Mutating a minibinder against endoribonuclease YbeY

The target is YbeY from Pseudomonadota: MKEPHPSSPPSSAPRAPSSLSGGRRAGAKGEQLRVDVIRRVRAWAPSARTISRWAAAALGRRARGAELAVRVVGPAESRRLNARFRGRDKPTNVLSFPGPLLPVPARGVALPLGDLVICPKVLETEAREQGKTLRAHWAHLVVHGVLHLVGYDHEREADARRMERREIDVLRRLGFPNPYRSA

The starting design is a 73-residue minibinder: MESLRDITALDFYLYYMEVKQALKKGNSYEELLKIFEEFISRLSPLVDDERVRIYFKYYKKQFEEELEKFLKQ

Here is the predicted structure of the unmutated complex.
Amino acid sequence: MKEPHPSSPPSSAPRAPSSLSGGRRAGAKGEQLRVDVIRRVRAWAPSARTISRWAAAALGRRARGAELAVRVVGPAESRRLNARFRGRDKPTNVLSFPGPLLPVPARGVALPLGDLVICPKVLETEAREQGKTLRAHWAHLVVHGVLHLVGYDHEREADARRMERREIDVLRRLGFPNPYRSA
Amino acid sequence: MESLRDITALDFYLYYMEVKQALKKGNSYEELLKIFEEFISRLSPLVDDERVRIYFKYYKKQFEEELEKFLKQ
Repeated sequence: MKEPHPSSPPSSAPRAPSSLSGGRRAGAKGEQLRVDVIRRVRAWAPSARTISRWAAAALGRRARGAELAVRVVGPAESRRLNARFRGRDKPTNVLSFPGPLLPVPARGVALPLGDLVICPKVLETEAREQGKTLRAHWAHLVVHGVLHLVGYDHEREADARRMERREIDVLRRLGFPNPYRSA
Repeated sequence: MESLRDITALDFYLYYMEVKQALKKGNSYEELLKIFEEFISRLSPLVDDERVRIYFKYYKKQFEEELEKFLKQ
């Protein structure tokens, strides 16, 4: 009934377990998190450097040698993916798609965490409705999406509380208010 | 127009998910093979790019395993 906030990835996604080689460094050149931002629309979005900083804060030590793709999409593409993978025929704020499990990372190749698909039009509407700055809302959804990619889950109540606590902590360290309370 | 640099793991994942959904729905082997052929046709020519090559090898193996399981039933 209630729109998830933020969105969850499809629960039945084939598990290409992103963390099976996660105890190994991905590549010599890739000690820093690499973020590729693919812009499919002209709406405002933070820079790739800013997104990288937010994602790295969420990942902590897991940021080393990892790669993240962020697709910035319009409502039509968001709706199509949301309908196909979550059964909801409407655009949504963020979808998380885990990356492939690589058996052994090649030297110089980053470990792919997966893709976030973010629809700025939805974020803009939500931020306005919730009285949040657009930047704070973006930061929350990037952190939330990244935590999903590394295995946080909120289908069960206890898992949701653990994920929310992590999100709050990361966002506080980044200088953002608790997204689950009015600030 | 989509750039080759815009190909990510998600593009491969979508084909893999299409196979999994078709299996769940009970689609024919011919229908599964069609999805695999589209995957090969679209993405195999792009494997000169290192990222595409890595993703392609991974998901092609997953596809082949699903097709083999289908043939065993």

The binder's first helix lies against the target's Leu81, Phe85 and Phe97, a nonpolar patch bordered by the charged Arg71, Arg84 and Asp115. Its third helix meets the target's Glu67 and a loop carrying Pro100, Leu102, Val109 and Pro112. Every structure here, and every gain, loss or tie, is computed rather than measured. Mutations always refer to the binder, and each candidate is built on and compared with the current lead, initially the starting design.

Candidate 1. What does M17Y + E18D + E50Y do?

Prediction: It scores level with the current lead and is set aside. In the first helix, Tyr17 keeps methionine's contact with target Phe85 and adds packing and a backbone hydrogen bond at target Arg84, while the shorter Asp18 preserves the salt bridge to that arginine. In the third helix, Tyr50 rests on target Val109, which glutamate only grazed. The binder shifts, and the added contacts bring no net gain.

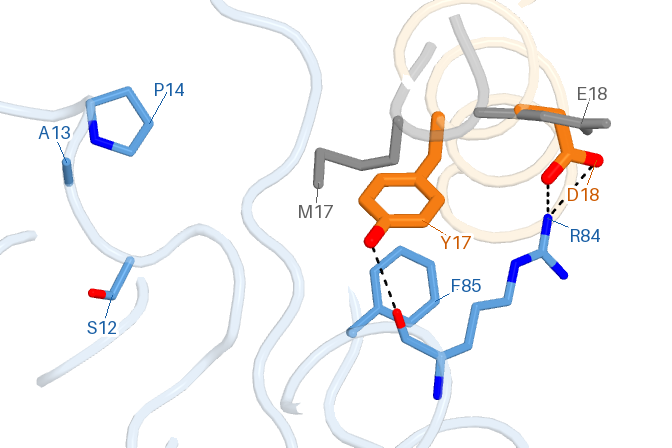
M17Y + E18D beside target Arg84 and Phe85, with old side chains gray, new ones orange and target residues blue. Dashes in these pictures mark polar contacts in a single prediction; the text goes by what most predictions agree on, which may be fewer bonds.

Candidate 2. How does L10A + Y58I fare?

Prediction: It scores far below the current lead. Leu10 originally nestles against target Arg71, Phe97 and Asp115, and Tyr58 covers target Pro100. The mutant cannot be placed reliably. Both replacements are smaller, so lost packing is a plausible cause at either position.

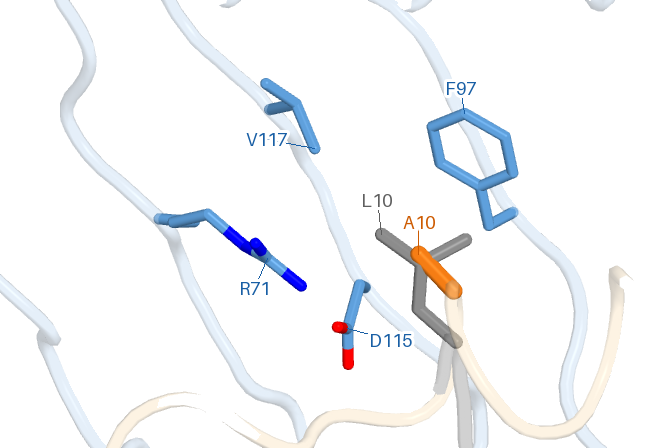
L10A among target Arg71, Phe97, Asp115 and Val117.

Candidate 3. What follows from L14F + E18L + K20N?

Prediction: A much weaker binder is expected, and its position on the target is uncertain. Phenylalanine may crowd the space Leu14 fills against target Leu81 and Phe85, and leucine cannot replace Glu18's salt bridge to target Arg84. Lys20 has no lasting contact to lose.

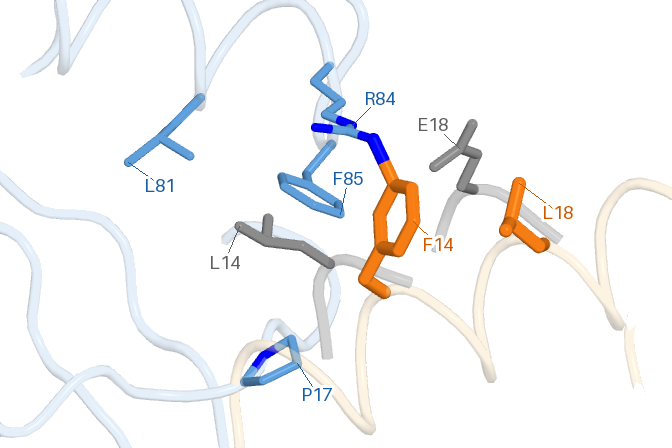
L14F + E18L near target Leu81, Arg84 and Phe85.

Candidate 4. What about M17L + F36Y + I54V?

Prediction: The set is harmless, and the current lead stays. Leu17 touches target Phe85 as methionine does, and position 36, in the second helix, remains outside the interface. In the third helix, Val54 keeps isoleucine's contact with target Leu102 but loses Val109, apparently at little cost.

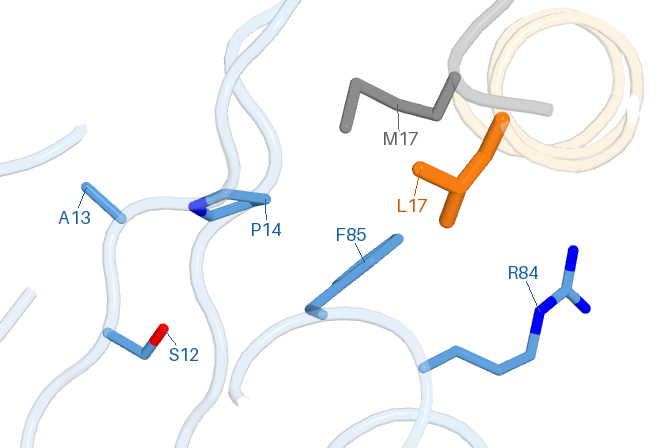
M17L near target Arg84 and Phe85.

Candidate 5. How does Q21L + Y55R compare?

Prediction: It scores below the current lead, with no dependable binding geometry. Gln21 only brushes target Arg84 and Phe85, whereas Tyr55 lies against target Pro100 and Pro112. Aromatic rings pair well with prolines, so exchanging this ring for a flexible, charged chain is the likelier problem.

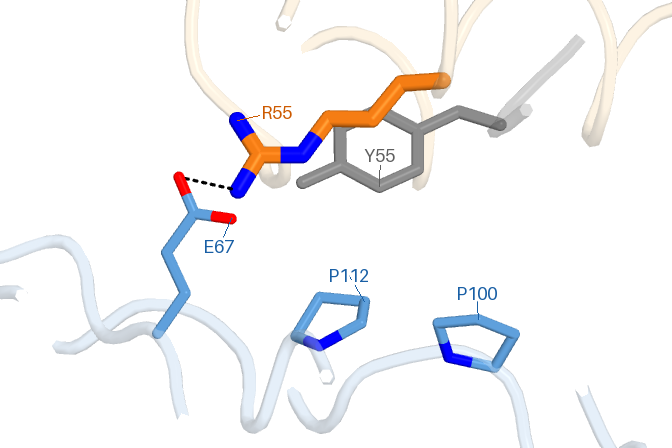
Y55R with target Glu67, Pro100 and Pro112.

Candidate 6. What is the effect of L10Q + M17L?

Prediction: The pair is very harmful, and no convincing complex emerges. M17L, facing target Phe85, is tolerated in candidate 4, which casts suspicion on L10Q. A polar amide is probably a poor substitute for leucine against target Phe97.

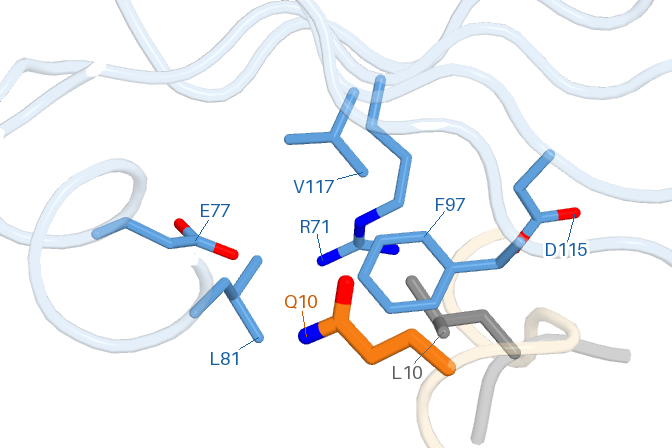
L10Q amid target Arg71, Phe97, Asp115 and Val117.

Candidate 7. Where does L14E + K20M + R51D land?

Prediction: It scores far below the current lead and has no trustworthy placement. Glu14 would bring a charge to the nonpolar target Leu81 and Phe85. Asp51 would relieve Arg51's repulsion from target Arg34, but put an acid beside its former salt-bridge partner, Glu67. Either could hurt, while position 20 has no regular partner to begin with.

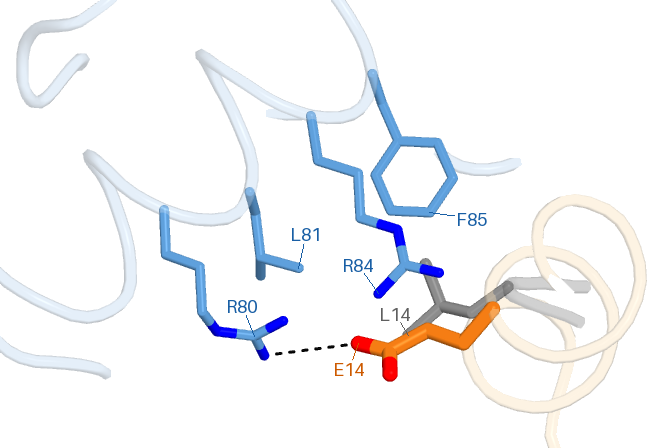
L14E near target Arg80, Leu81, Arg84 and Phe85.

Candidate 8. What does L4V + A9S do?

Prediction: It scores above the current lead and replaces it. Ala9, at the start of the first helix, hardly reaches target Pro100 and Asp115; serine's hydroxyl makes a hydrogen bond to Asp115 while adding little bulk. Loop position 4 stays out of contact, so the new bond is the likely, though unisolated, explanation.

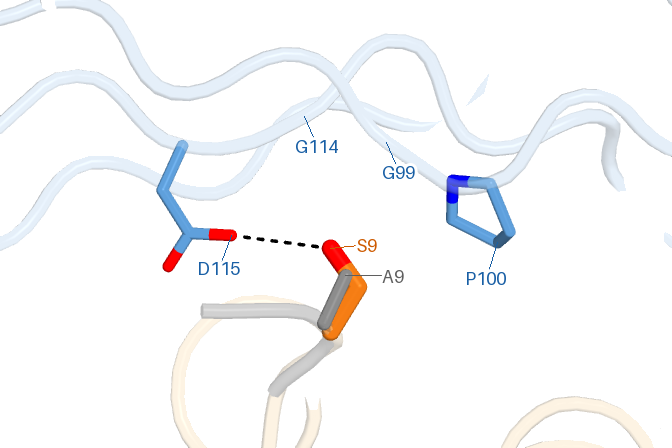
A9S beside target Pro100 and Asp115.

Candidate 9. How does Y13N + M17Q + Q62A fare?

Prediction: It is expected to be a much stronger binder and becomes the current lead. Before the change, Tyr13 leans on target Pro17, Phe85 and Phe97 and bonds to the Arg15 backbone. Asn13 instead hydrogen-bonds to target Asp115 and the Phe97 backbone. Gln17 retains methionine's contact with target Phe85, adds Phe97 and bonds to the Pro98 backbone. Ala62 settles on target Pro100, where glutamine had no stable contact.

The binder moves, bringing Leu10 onto target Val117 while giving up hydrogen bonds from Thr8 to target Asp115 and from the Leu14 backbone to target Arg84. The amides seem well suited to the target's exposed backbone, but the credit belongs to the whole set.

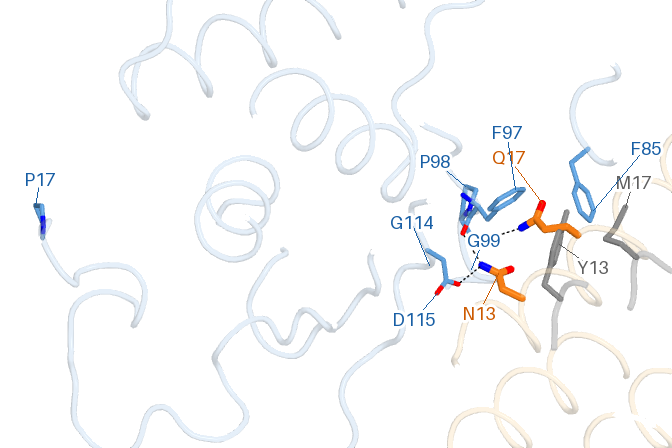
Y13N + M17Q with target Phe85, Phe97, Pro98 and Asp115.

Candidate 10. What follows from Y55R + Y59F + K61Y?

Prediction: The combination is very harmful. Tyr55 in the current lead hydrogen-bonds to target Glu67 and fits against it and Pro112. Arg55 merely skims target Asp36, Glu67 and Asp115, despite their opposite charge. Positions 59 and 61 keep their respective contacts with target Pro100 and Leu102, so Y55R is the main suspect, as in candidate 5.

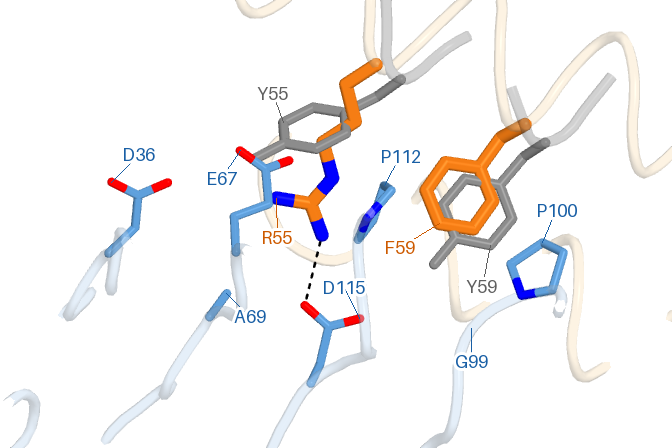
Y55R + Y59F near target Asp36, Glu67, Pro100 and Pro112.

Candidate 11. What about E38D + L43F + I54N?

Prediction: These mutations are helpful and pass into the current lead. Positions 38 and 43, in the second helix, engage the target neither before nor after, and Asn54 touches target Val109 as isoleucine does. The binder repositions, with Thr8 gaining target Asp36 and Ala69, but the mutated residues' own contacts do not explain the improvement.

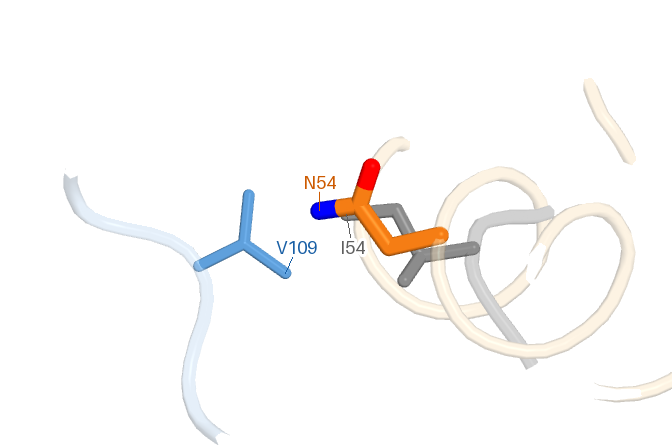
I54N beside target Val109.

Candidate 12. How does Q21L + R51K + E65K compare?

Prediction: It scores about the same as the current lead and is not adopted. Leu21 trades glutamine's hydrogen bonding with target Arg84 for packing against Arg84 and Phe85. Lys51 loses the salt bridge that arginine now makes to target Asp36, and position 65 still meets target Leu102. The lost polar contacts appear dispensable or compensated.

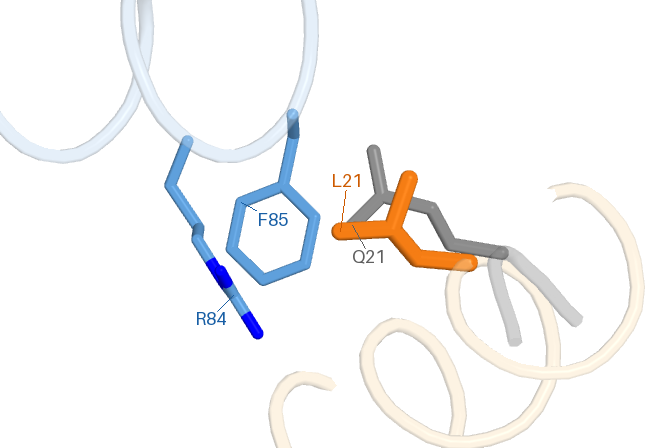
Q21L beside target Arg84 and Phe85.

Candidate 13. What is the effect of N13Q + Q17L + A62E?

Prediction: A far weaker binder is expected. The longer Gln13 bonds to the target's Pro98 backbone in place of Asp115 and the Phe97 backbone. Leu17, lacking an amide, keeps only target Phe85, and Glu62 loses alanine's hold on target Pro100. The binder shifts, and Leu10 leaves target Val117. These are the positions changed in candidate 9, suggesting that side-chain length and polarity both matter in this group.

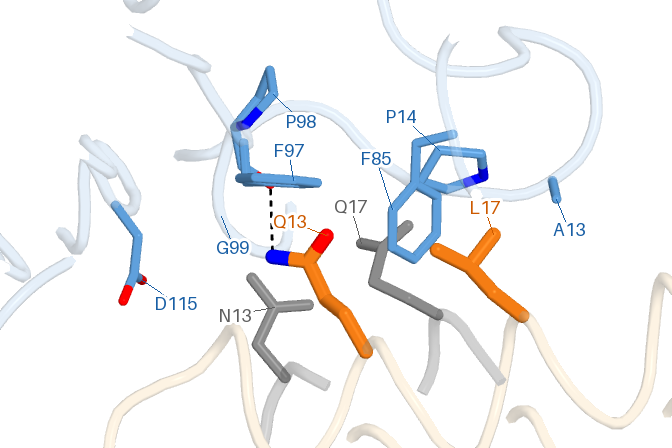
N13Q + Q17L with target Phe85, Phe97, Pro98 and Asp115.

Candidate 14. Where does D6E + Q21I + Y59H land?

Prediction: It scores far below the current lead. Loop position 6 loses a faint contact with target Ile38, Ile21 exchanges hydrogen bonding to target Arg84 for contact with Phe85, and His59 stays on target Pro100. The binder moves, and Tyr58 parts from target Val104. Candidate 12 gives up the same Arg84 bonding harmlessly, so that loss alone is an unlikely explanation, and the cause remains unclear.

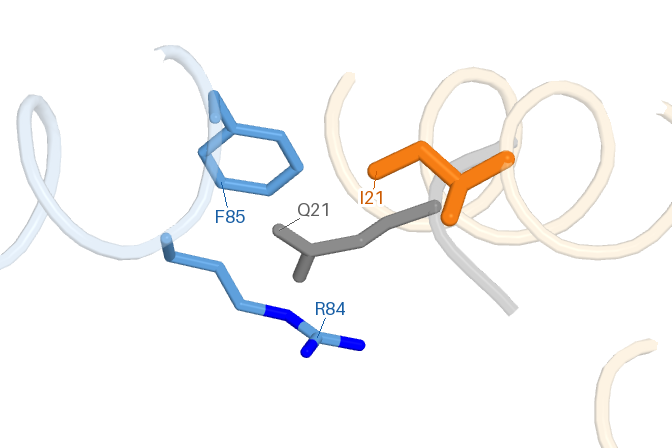
Q21I beside target Arg84 and Phe85.

Candidate 15. What does S3K + R5K do?

Prediction: The pair is harmless, leaving the current lead in place. Both positions sit in the binder's opening loop, where neither old nor new side chains consistently reach the target.

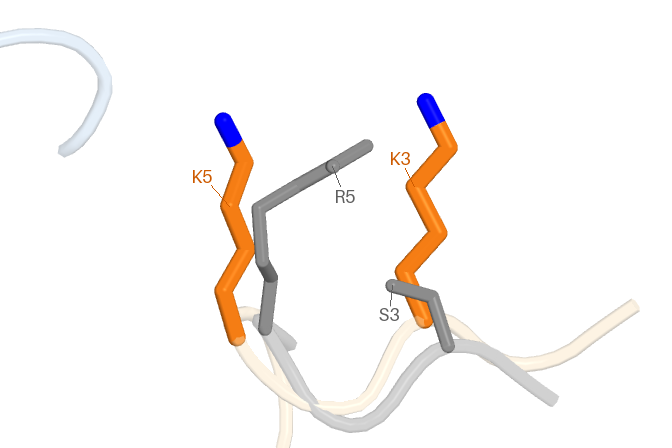
S3K + R5K, with no target residue near enough to draw.

The best design is candidate 11, which carries L4V + A9S + Y13N + M17Q + E38D + L43F + I54N + Q62A. It scores far above the start and has a confidently predicted interface.

Its sequence is: MESVRDITSLDFNLYYQEVKQALKKGNSYEELLKIFEDFISRFSPLVDDERVRNYFKYYKKAFEEELEKFLKQ

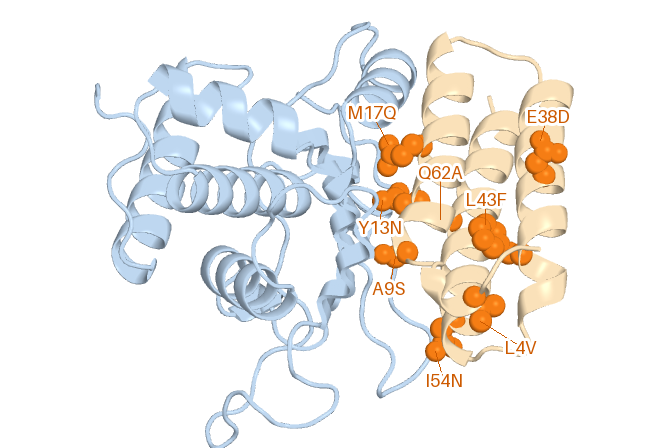
The whole final complex, with the target pale blue, the binder pale orange and the mutated side chains as orange spheres.

The predictions favor a first helix that combines nonpolar packing with well-placed polar groups. Leucines at binder positions 10 and 14 cover the target's Leu81, Phe85, Phe97 and Val117. Around them, Ser9 and Asn13 bond to target Asp115, Asn13 and Gln17 reach the target backbone at Phe97 and Pro98, and the acidic Asp11 and Glu18 pair with target Arg71 and Arg84. On the third helix, they favor Tyr55 beside target Asp36 and Glu67, with Tyr58, Tyr59 and a small Ala62 against the target's Pro100 loop.

Since every mutation comes with companions, the warnings are inferences. The predictions argue against a small or polar residue at binder position 10, a bulky or charged one at 14, arginine at 55, and disturbing Asn13, Gln17 and Ala62 together.